Mutating a minibinder against a taurine dioxygenase

The target was alpha-ketoglutarate-dependent taurine dioxygenase from Alphaproteobacteria.

Target sequence: MTLHAINTAVNRDTTTGIEIRRLAPALGAELSGIDLGAGVDDATFAVIHAALMEHQVIFFRDQDLPVERQLELARRFGNPTYSKKLPKYEGHDYVSLIESDGTQANVGGRWHTDNTDFVAPPMGSVLYAEETPSVGGDTLFSSMYAAYEALSPGLRAHIDGLVAQHDNNLIRLRFIDRADLPATGLDVPPPVLHPVVRVHPVTGRRALFVNSSYTRRIPSVSDVESRHLLALLMEQVMMPEFQVRFQWRPGSVAIWDNRCTQHFASNDYREKRRMRRVQIDGDEPRGISG

Starting binder sequence: MIDLEKVNYPGLVDFLASKDFFKILDPEVSKALDEWSEKERIYIAARKSGKYSKEELEELKKEVRDALVEFVRKVLEKKQ

Backbone model:
Amino acid sequence: MTLHAINTAVNRDTTTGIEIRRLAPALGAELSGIDLGAGVDDATFAVIHAALMEHQVIFFRDQDLPVERQLELARRFGNPTYSKKLPKYEGHDYVSLIESDGTQANVGGRWHTDNTDFVAPPMGSVLYAEETPSVGGDTLFSSMYAAYEALSPGLRAHIDGLVAQHDNNLIRLRFIDRADLPATGLDVPPPVLHPVVRVHPVTGRRALFVNSSYTRRIPSVSDVESRHLLALLMEQVMMPEFQVRFQWRPGSVAIWDNRCTQHFASNDYREKRRMRRVQIDGDEPRGISG
Amino acid sequence: MIDLEKVNYPGLVDFLASKDFFKILDPEVSKALDEWSEKERIYIAARKSGKYSKEELEELKKEVRDALVEFVRKVLEKKQ
């Protein structure tokens, strides 16, 4: 299947019979006709991978997905990431449990790209919904390709060669327990530098690679320029035209490409929400000049 | 002096995650943030080493708290 076959709202892969339905103009597609729980052969994985590259985030409905099959699928993309931040799902070191009833602060309730404080941020994640609230708890995704492409040519030229510092200082503030201030239990690694504009290692497309959770400053410009430029770029993430909203149901699966998207987990529910996530190691971000 | 127990933390966290925080993240605010980060790094390393008394760890923890208070104070001043 080629990229040209995905130009319409609904496409069917003739080899596998998998149907791909676009959900929004900028990103997002739902795949149907796949039983992920039965395992994923090479032909089916090729369709899944191509759909992820084209649509940046992809979704599945009505899956009975055992955790072992979720891990197996994630391993097709790369090595699962060990996370110190989240509880482990039923003794699986590389499967995180994400469980809440909405009464506690939601760390993911701000626009972010996962772990850009790492030298090699994750490439993406596989998230499976075991239990969902009847209403609320949606996840929004925003295309960092669209965010970049909507900038004026002059602004794109200015930022294409810039790097920004990322650290975990602001994210650690979200974990402060008032009774145990200021001990977070999280490591404080040295800051890292990433390109402001990332070239995706597979698609070659340019994506904004700054986010309000981890990005600190652009050291090569003046302080005033850095502050206002980052504020401007953060506003790009929030444009509704660049977004897709996914309403979770039990048995839903999302796979997102962390290299070209940001996401926002809504905290607008008061019923149990139980998810399990496998995060996948990525590569060191490269800019236009490498 | 800012009393951290009276700070509206959800509102502060929301502001820190907003585009408007970047506009006030000048050298003074940035330095205060860096100092808090450095004090926390020192405290975490000391705790993990097992070489420090309970009293020494509490003094390091107090330094982390004082640095956080200074950061919050600067943010609130600049936010106005």

All structures and binding outcomes here were predicted by computation, and none was measured.

1. The first design combined F22L and D34I. Binder F22 lay against target S212, T215, L230, A231 and M234, while D34 formed salt bridges with target R216 and R217. The model estimated that the pair greatly diminished binding. No reliable pose emerged, perhaps because isoleucine could not pair with the arginines and leucine filled less space.

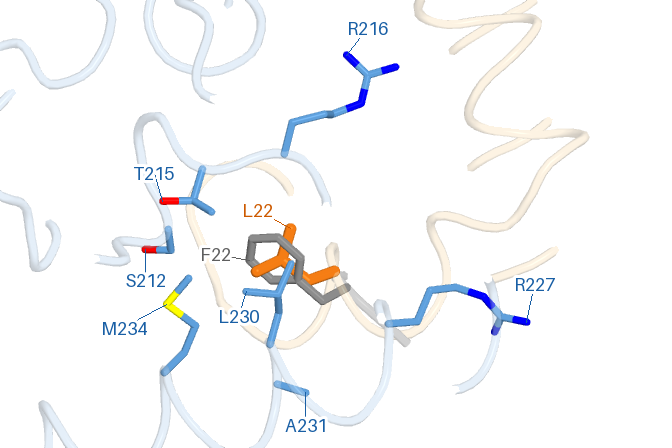
F22L overlaid on the parent pose near target S212, A231 and M234, with the old side chain gray, the new one orange and target residues blue. Throughout, dashed lines are the polar contacts of just the one model drawn; the discussion ignores those that don't recur across predictions.

2. P10Q changed a proline that grazed target R110 and R178, and L68W a leucine resting on target P182. What they produced was far weaker predicted binding. The binder's placement became uncertain, possibly because tryptophan crowded the target loop.

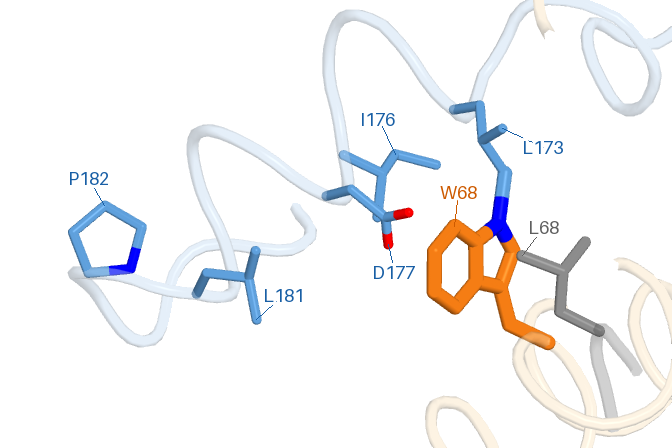
L68W near target L173, L181 and P182.

3. V13Q and A17W altered helix 1, where V13 brushed target R110, L173 and R174, and A17 met target R110 and made a backbone hydrogen bond to target S212. With both in place, the modelled binder fell far short of the parent sequence. It found no convincing pose, and the bulky tryptophan may have been hard to accommodate.

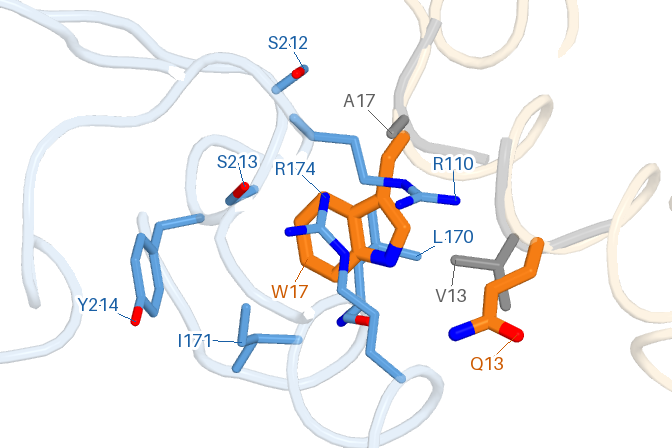
A17W and V13Q overlaid on the parent pose near target R110, L170 and S212.

4. A17R and F22W revisited two positions beside target S212, together with I24F and R41A. I24 had skimmed target R227, and R41 had hydrogen-bonded to the backbone of target V188. Following these mutations, the binder was expected to bind far less tightly. Its contacts were unresolved, though repulsion between the new arginine and target R110 was plausible.

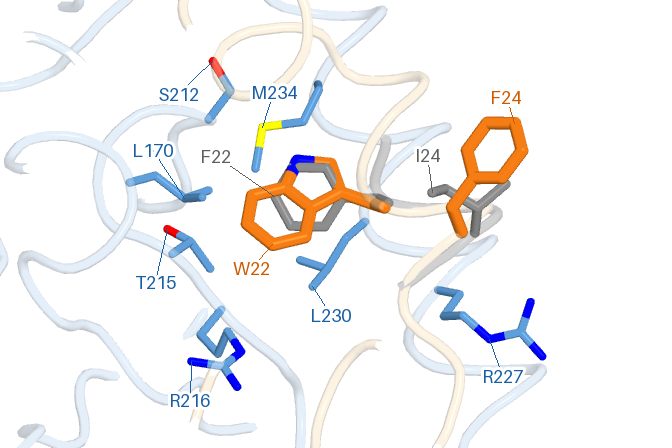
F22W and I24F overlaid on the parent pose near target S212, R227 and M234.

5. K23V and L25D changed helix 2. K23 contacted target H228 and A231 and made a backbone hydrogen bond to target R227, while L25 lightly touched target R216, D223 and R227. The prediction was that binding weakened sharply. No dependable pose remained, but aspartate near target D223 could have brought like charges together.

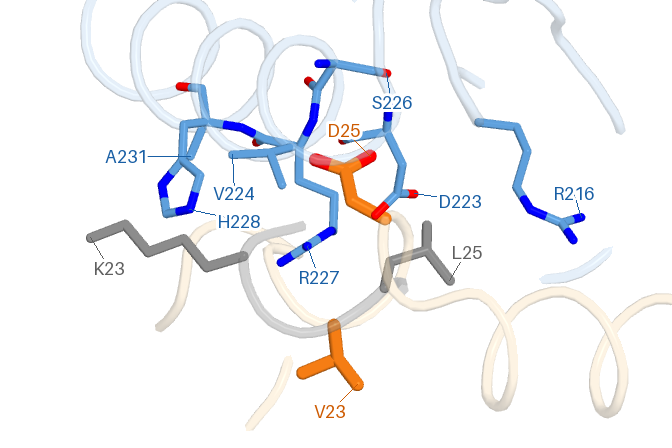
K23V and L25D overlaid on the parent pose near target D223, R227 and H228.

6. K23L replaced the same lysine, and S37A removed a helix 3 hydroxyl from a residue hydrogen-bonded to target N169 and R172. In the model, this variant looked like a far better binder, and it became the parent sequence. L23 had no steady contact, A37 packed against target N169, and binder V13 gained target L170 and L173, although some contacts elsewhere were lost. Alanine may have stabilized the helix and allowed a closer fit, but neither mutation was tested alone.

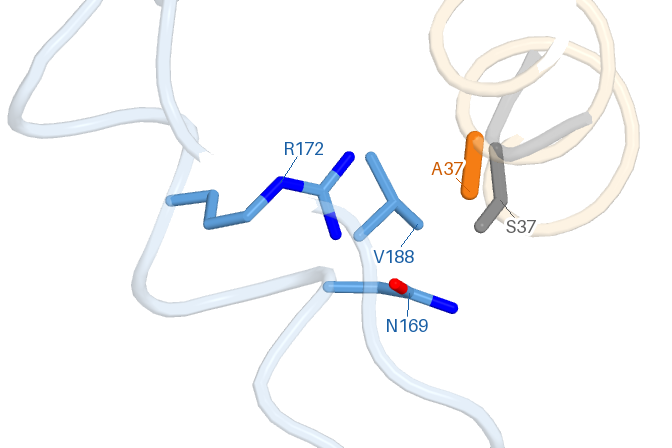
S37A near target N169, R172 and V188.

7. L16Y, F21M, R41F and R65Y came together. L16, R41 and R65 rested on target L170, V188 and P182 respectively, and F21 grazed target A231. The model estimated a large loss of binding. It offered no trustworthy pose, and three new aromatic rings may have fitted poorly.

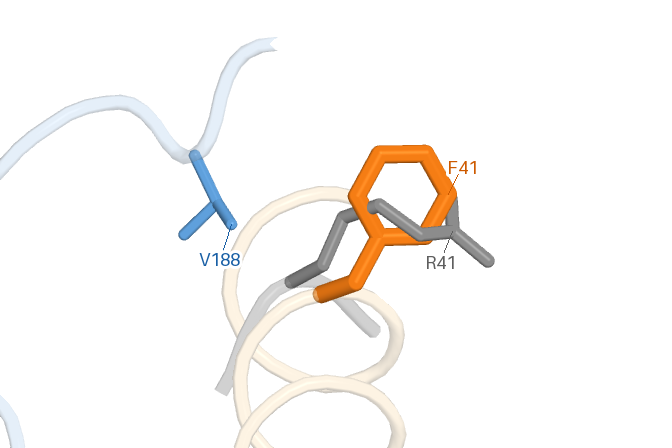
R41F overlaid on the parent pose beside target V188.

8. The next design carried E5S, A17Q, S18G and F22M. E5 touched target R178 and L181, A17 met target S212, S18 had no steady partner, and F22 lay against target S212, A231, M234, E235 and M238. What the mutations produced was tighter predicted binding, and all four entered the parent sequence. S5 and Q17 kept their backbone hydrogen bonds, and Q17 added packing against target R110 and L170. M22 lay along target R227, H228 and A231, while binder F21 took over target S212, M234 and M238. This repacking may have helped, though no single mutation could be credited.

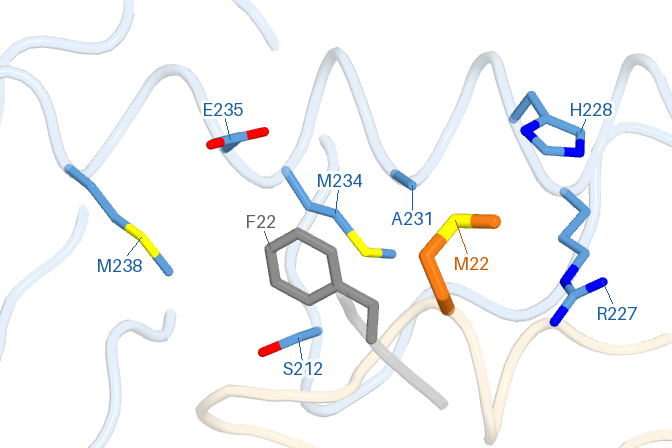
F22M near target R227, H228, A231 and M234.

9. Y9F removed the hydroxyl from a ring lying against target I176, R178 and L181, and S30D replaced a serine hydrogen-bonded to target R217. With these in place, the binder was predicted to trail the parent sequence badly. No pose was secure, and the earlier contacts did not explain the loss, since aspartate might have suited arginine.

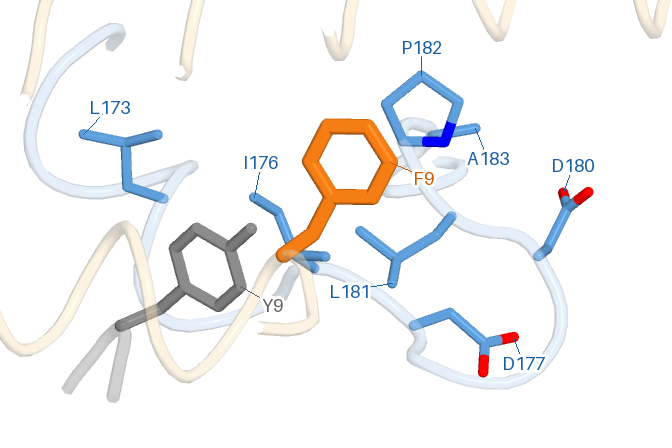
Y9F overlaid on the parent pose near target I176, D177 and L181.

10. Q17E and M22K placed charges at positions touching target R110 and R227 respectively. They came with W36Y, which shrank a ring against target R172, L173 and T184, and V64A, beside target P182. Following these mutations, much weaker binding was expected. The pose was uncertain, but lost packing and a lysine facing arginine were both possible causes.

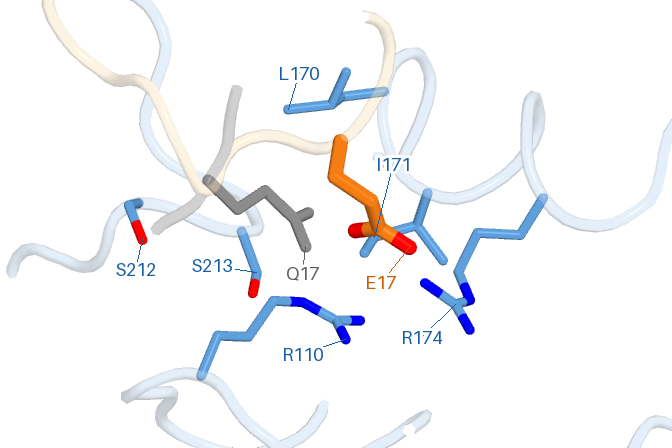
Q17E overlaid on the parent pose near target R110, L170 and S212.

11. K6L, V13M, M22V and L23I were combined. K6 and L23 made only glancing contacts, whereas V13 sat against target L170, L173 and R174, and M22 against target R227, H228 and A231. The prediction was a steep drop in binding. No clear pose formed, perhaps because adjacent beta-branched residues strained helix 2 or methionine overfilled the space at position 13.

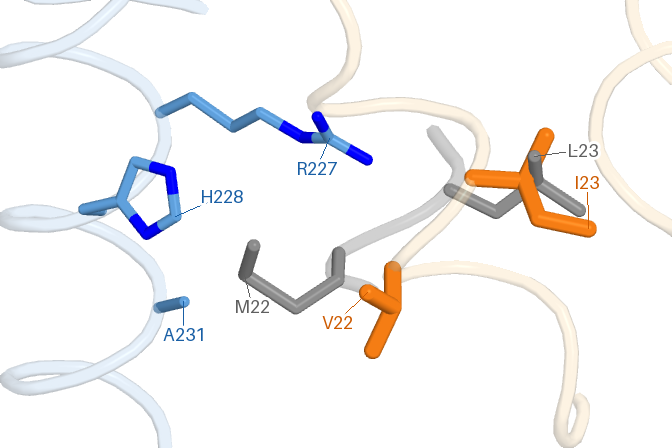
M22V and L23I overlaid on the parent pose near target R227, H228 and A231.

12. Y9F, beside target I176, R178 and L181, was now paired with F21Y, whose original ring covered target S212, A231, M234 and M238. The modelled variant looked far worse than the parent sequence and could not be placed reliably. A hydroxyl may have suited the methionine-rich patch poorly, but Y9F, shared with design 9, was also suspect.

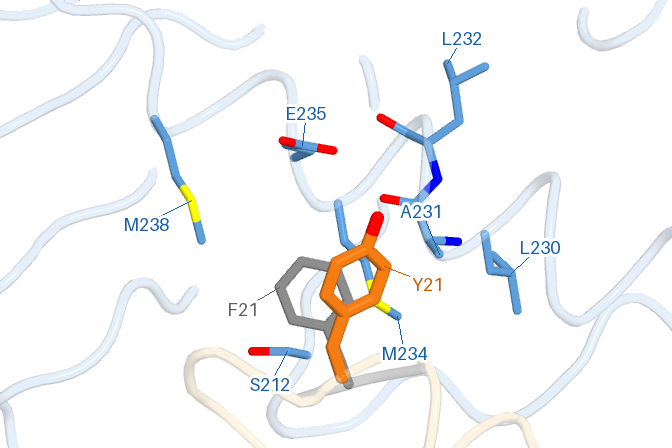
F21Y overlaid on the parent pose near target A231, M234 and M238.

13. Q17H, I24V and L33M changed three residues touching target L170, while E40I replaced a glutamate that formed a salt bridge with target R172 and hydrogen bonds with target T184. The model estimated that binding diminished. H17 hydrogen-bonded to target R110, but V24 barely reached target L170, M33 lost target L173, and I40 kept only target V188. The lost polar bonds and thinner packing probably outweighed the gains.

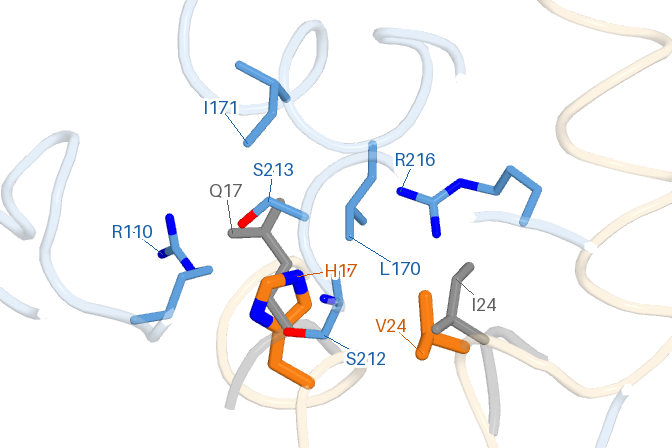
Q17H and I24V near target R110, L170 and S212.

14. N8D, F21D, L23M and I44S were made together. N8 had no steady partner, L23 skimmed target R227, I44 brushed target L186 and V188, and F21 covered the patch around target M234. What they produced was far weaker predicted binding, without a credible pose. Putting a charge on that largely nonpolar patch was a likely contributor.

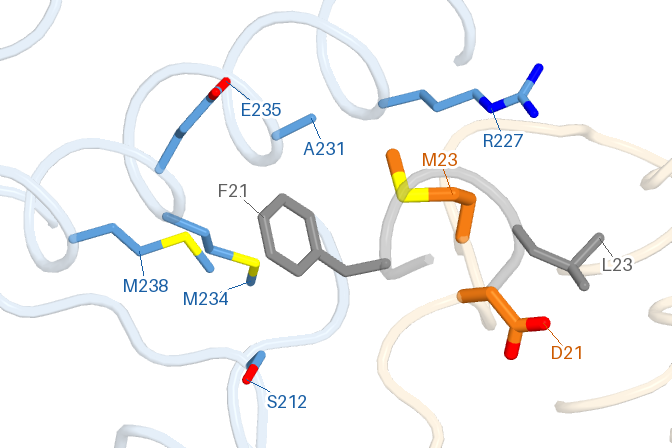
F21D and L23M overlaid on the parent pose near target R227, M234 and M238.

Design 8 was the best overall, with far better predicted binding than the start. It carried E5S, A17Q, S18G, F22M, K23L and S37A.

Final binder sequence: MIDLSKVNYPGLVDFLQGKDFMLILDPEVSKALDEWAEKERIYIAARKSGKYSKEELEELKKEVRDALVEFVRKVLEKKQ

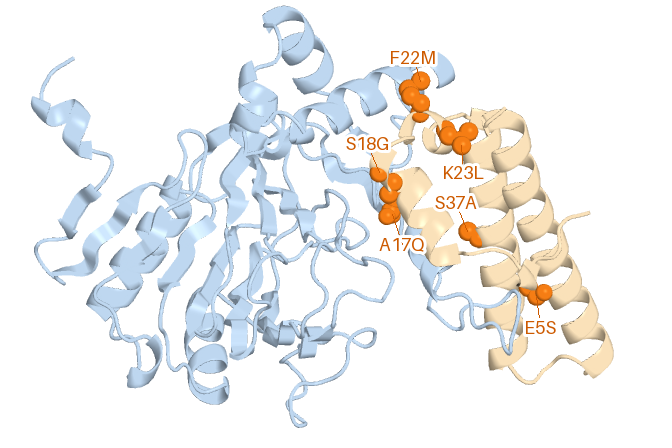
The final complex, with the target pale blue, the binder pale orange and side chains that differ from the start as orange spheres.

The predictions favored nonpolar cover over three target regions. Binder V13, L16, I24, L33 and W36 gathered around target L170 and L173. Binder F21, M22 and L25 lined the target helix from R227 to M238, and binder Y9, V64 and L68 met the target loop around L181 and P182. Acidic binder residues D14, D26, D34 and E40 paired with target R174, R227, R217 and R172 respectively, while basic R47, K48 and K61 met target D180 or D187.

The favored combination also had alanine at binder position 37 and glutamine at 17, and kept tyrosine at 9. Because mutations always came in groups, the cautions remained inferences. The predictions argued against charges at 21, 22 or 25, tryptophan at 17, 22 or 68, and nonpolar replacements for the acids at 34 and 40.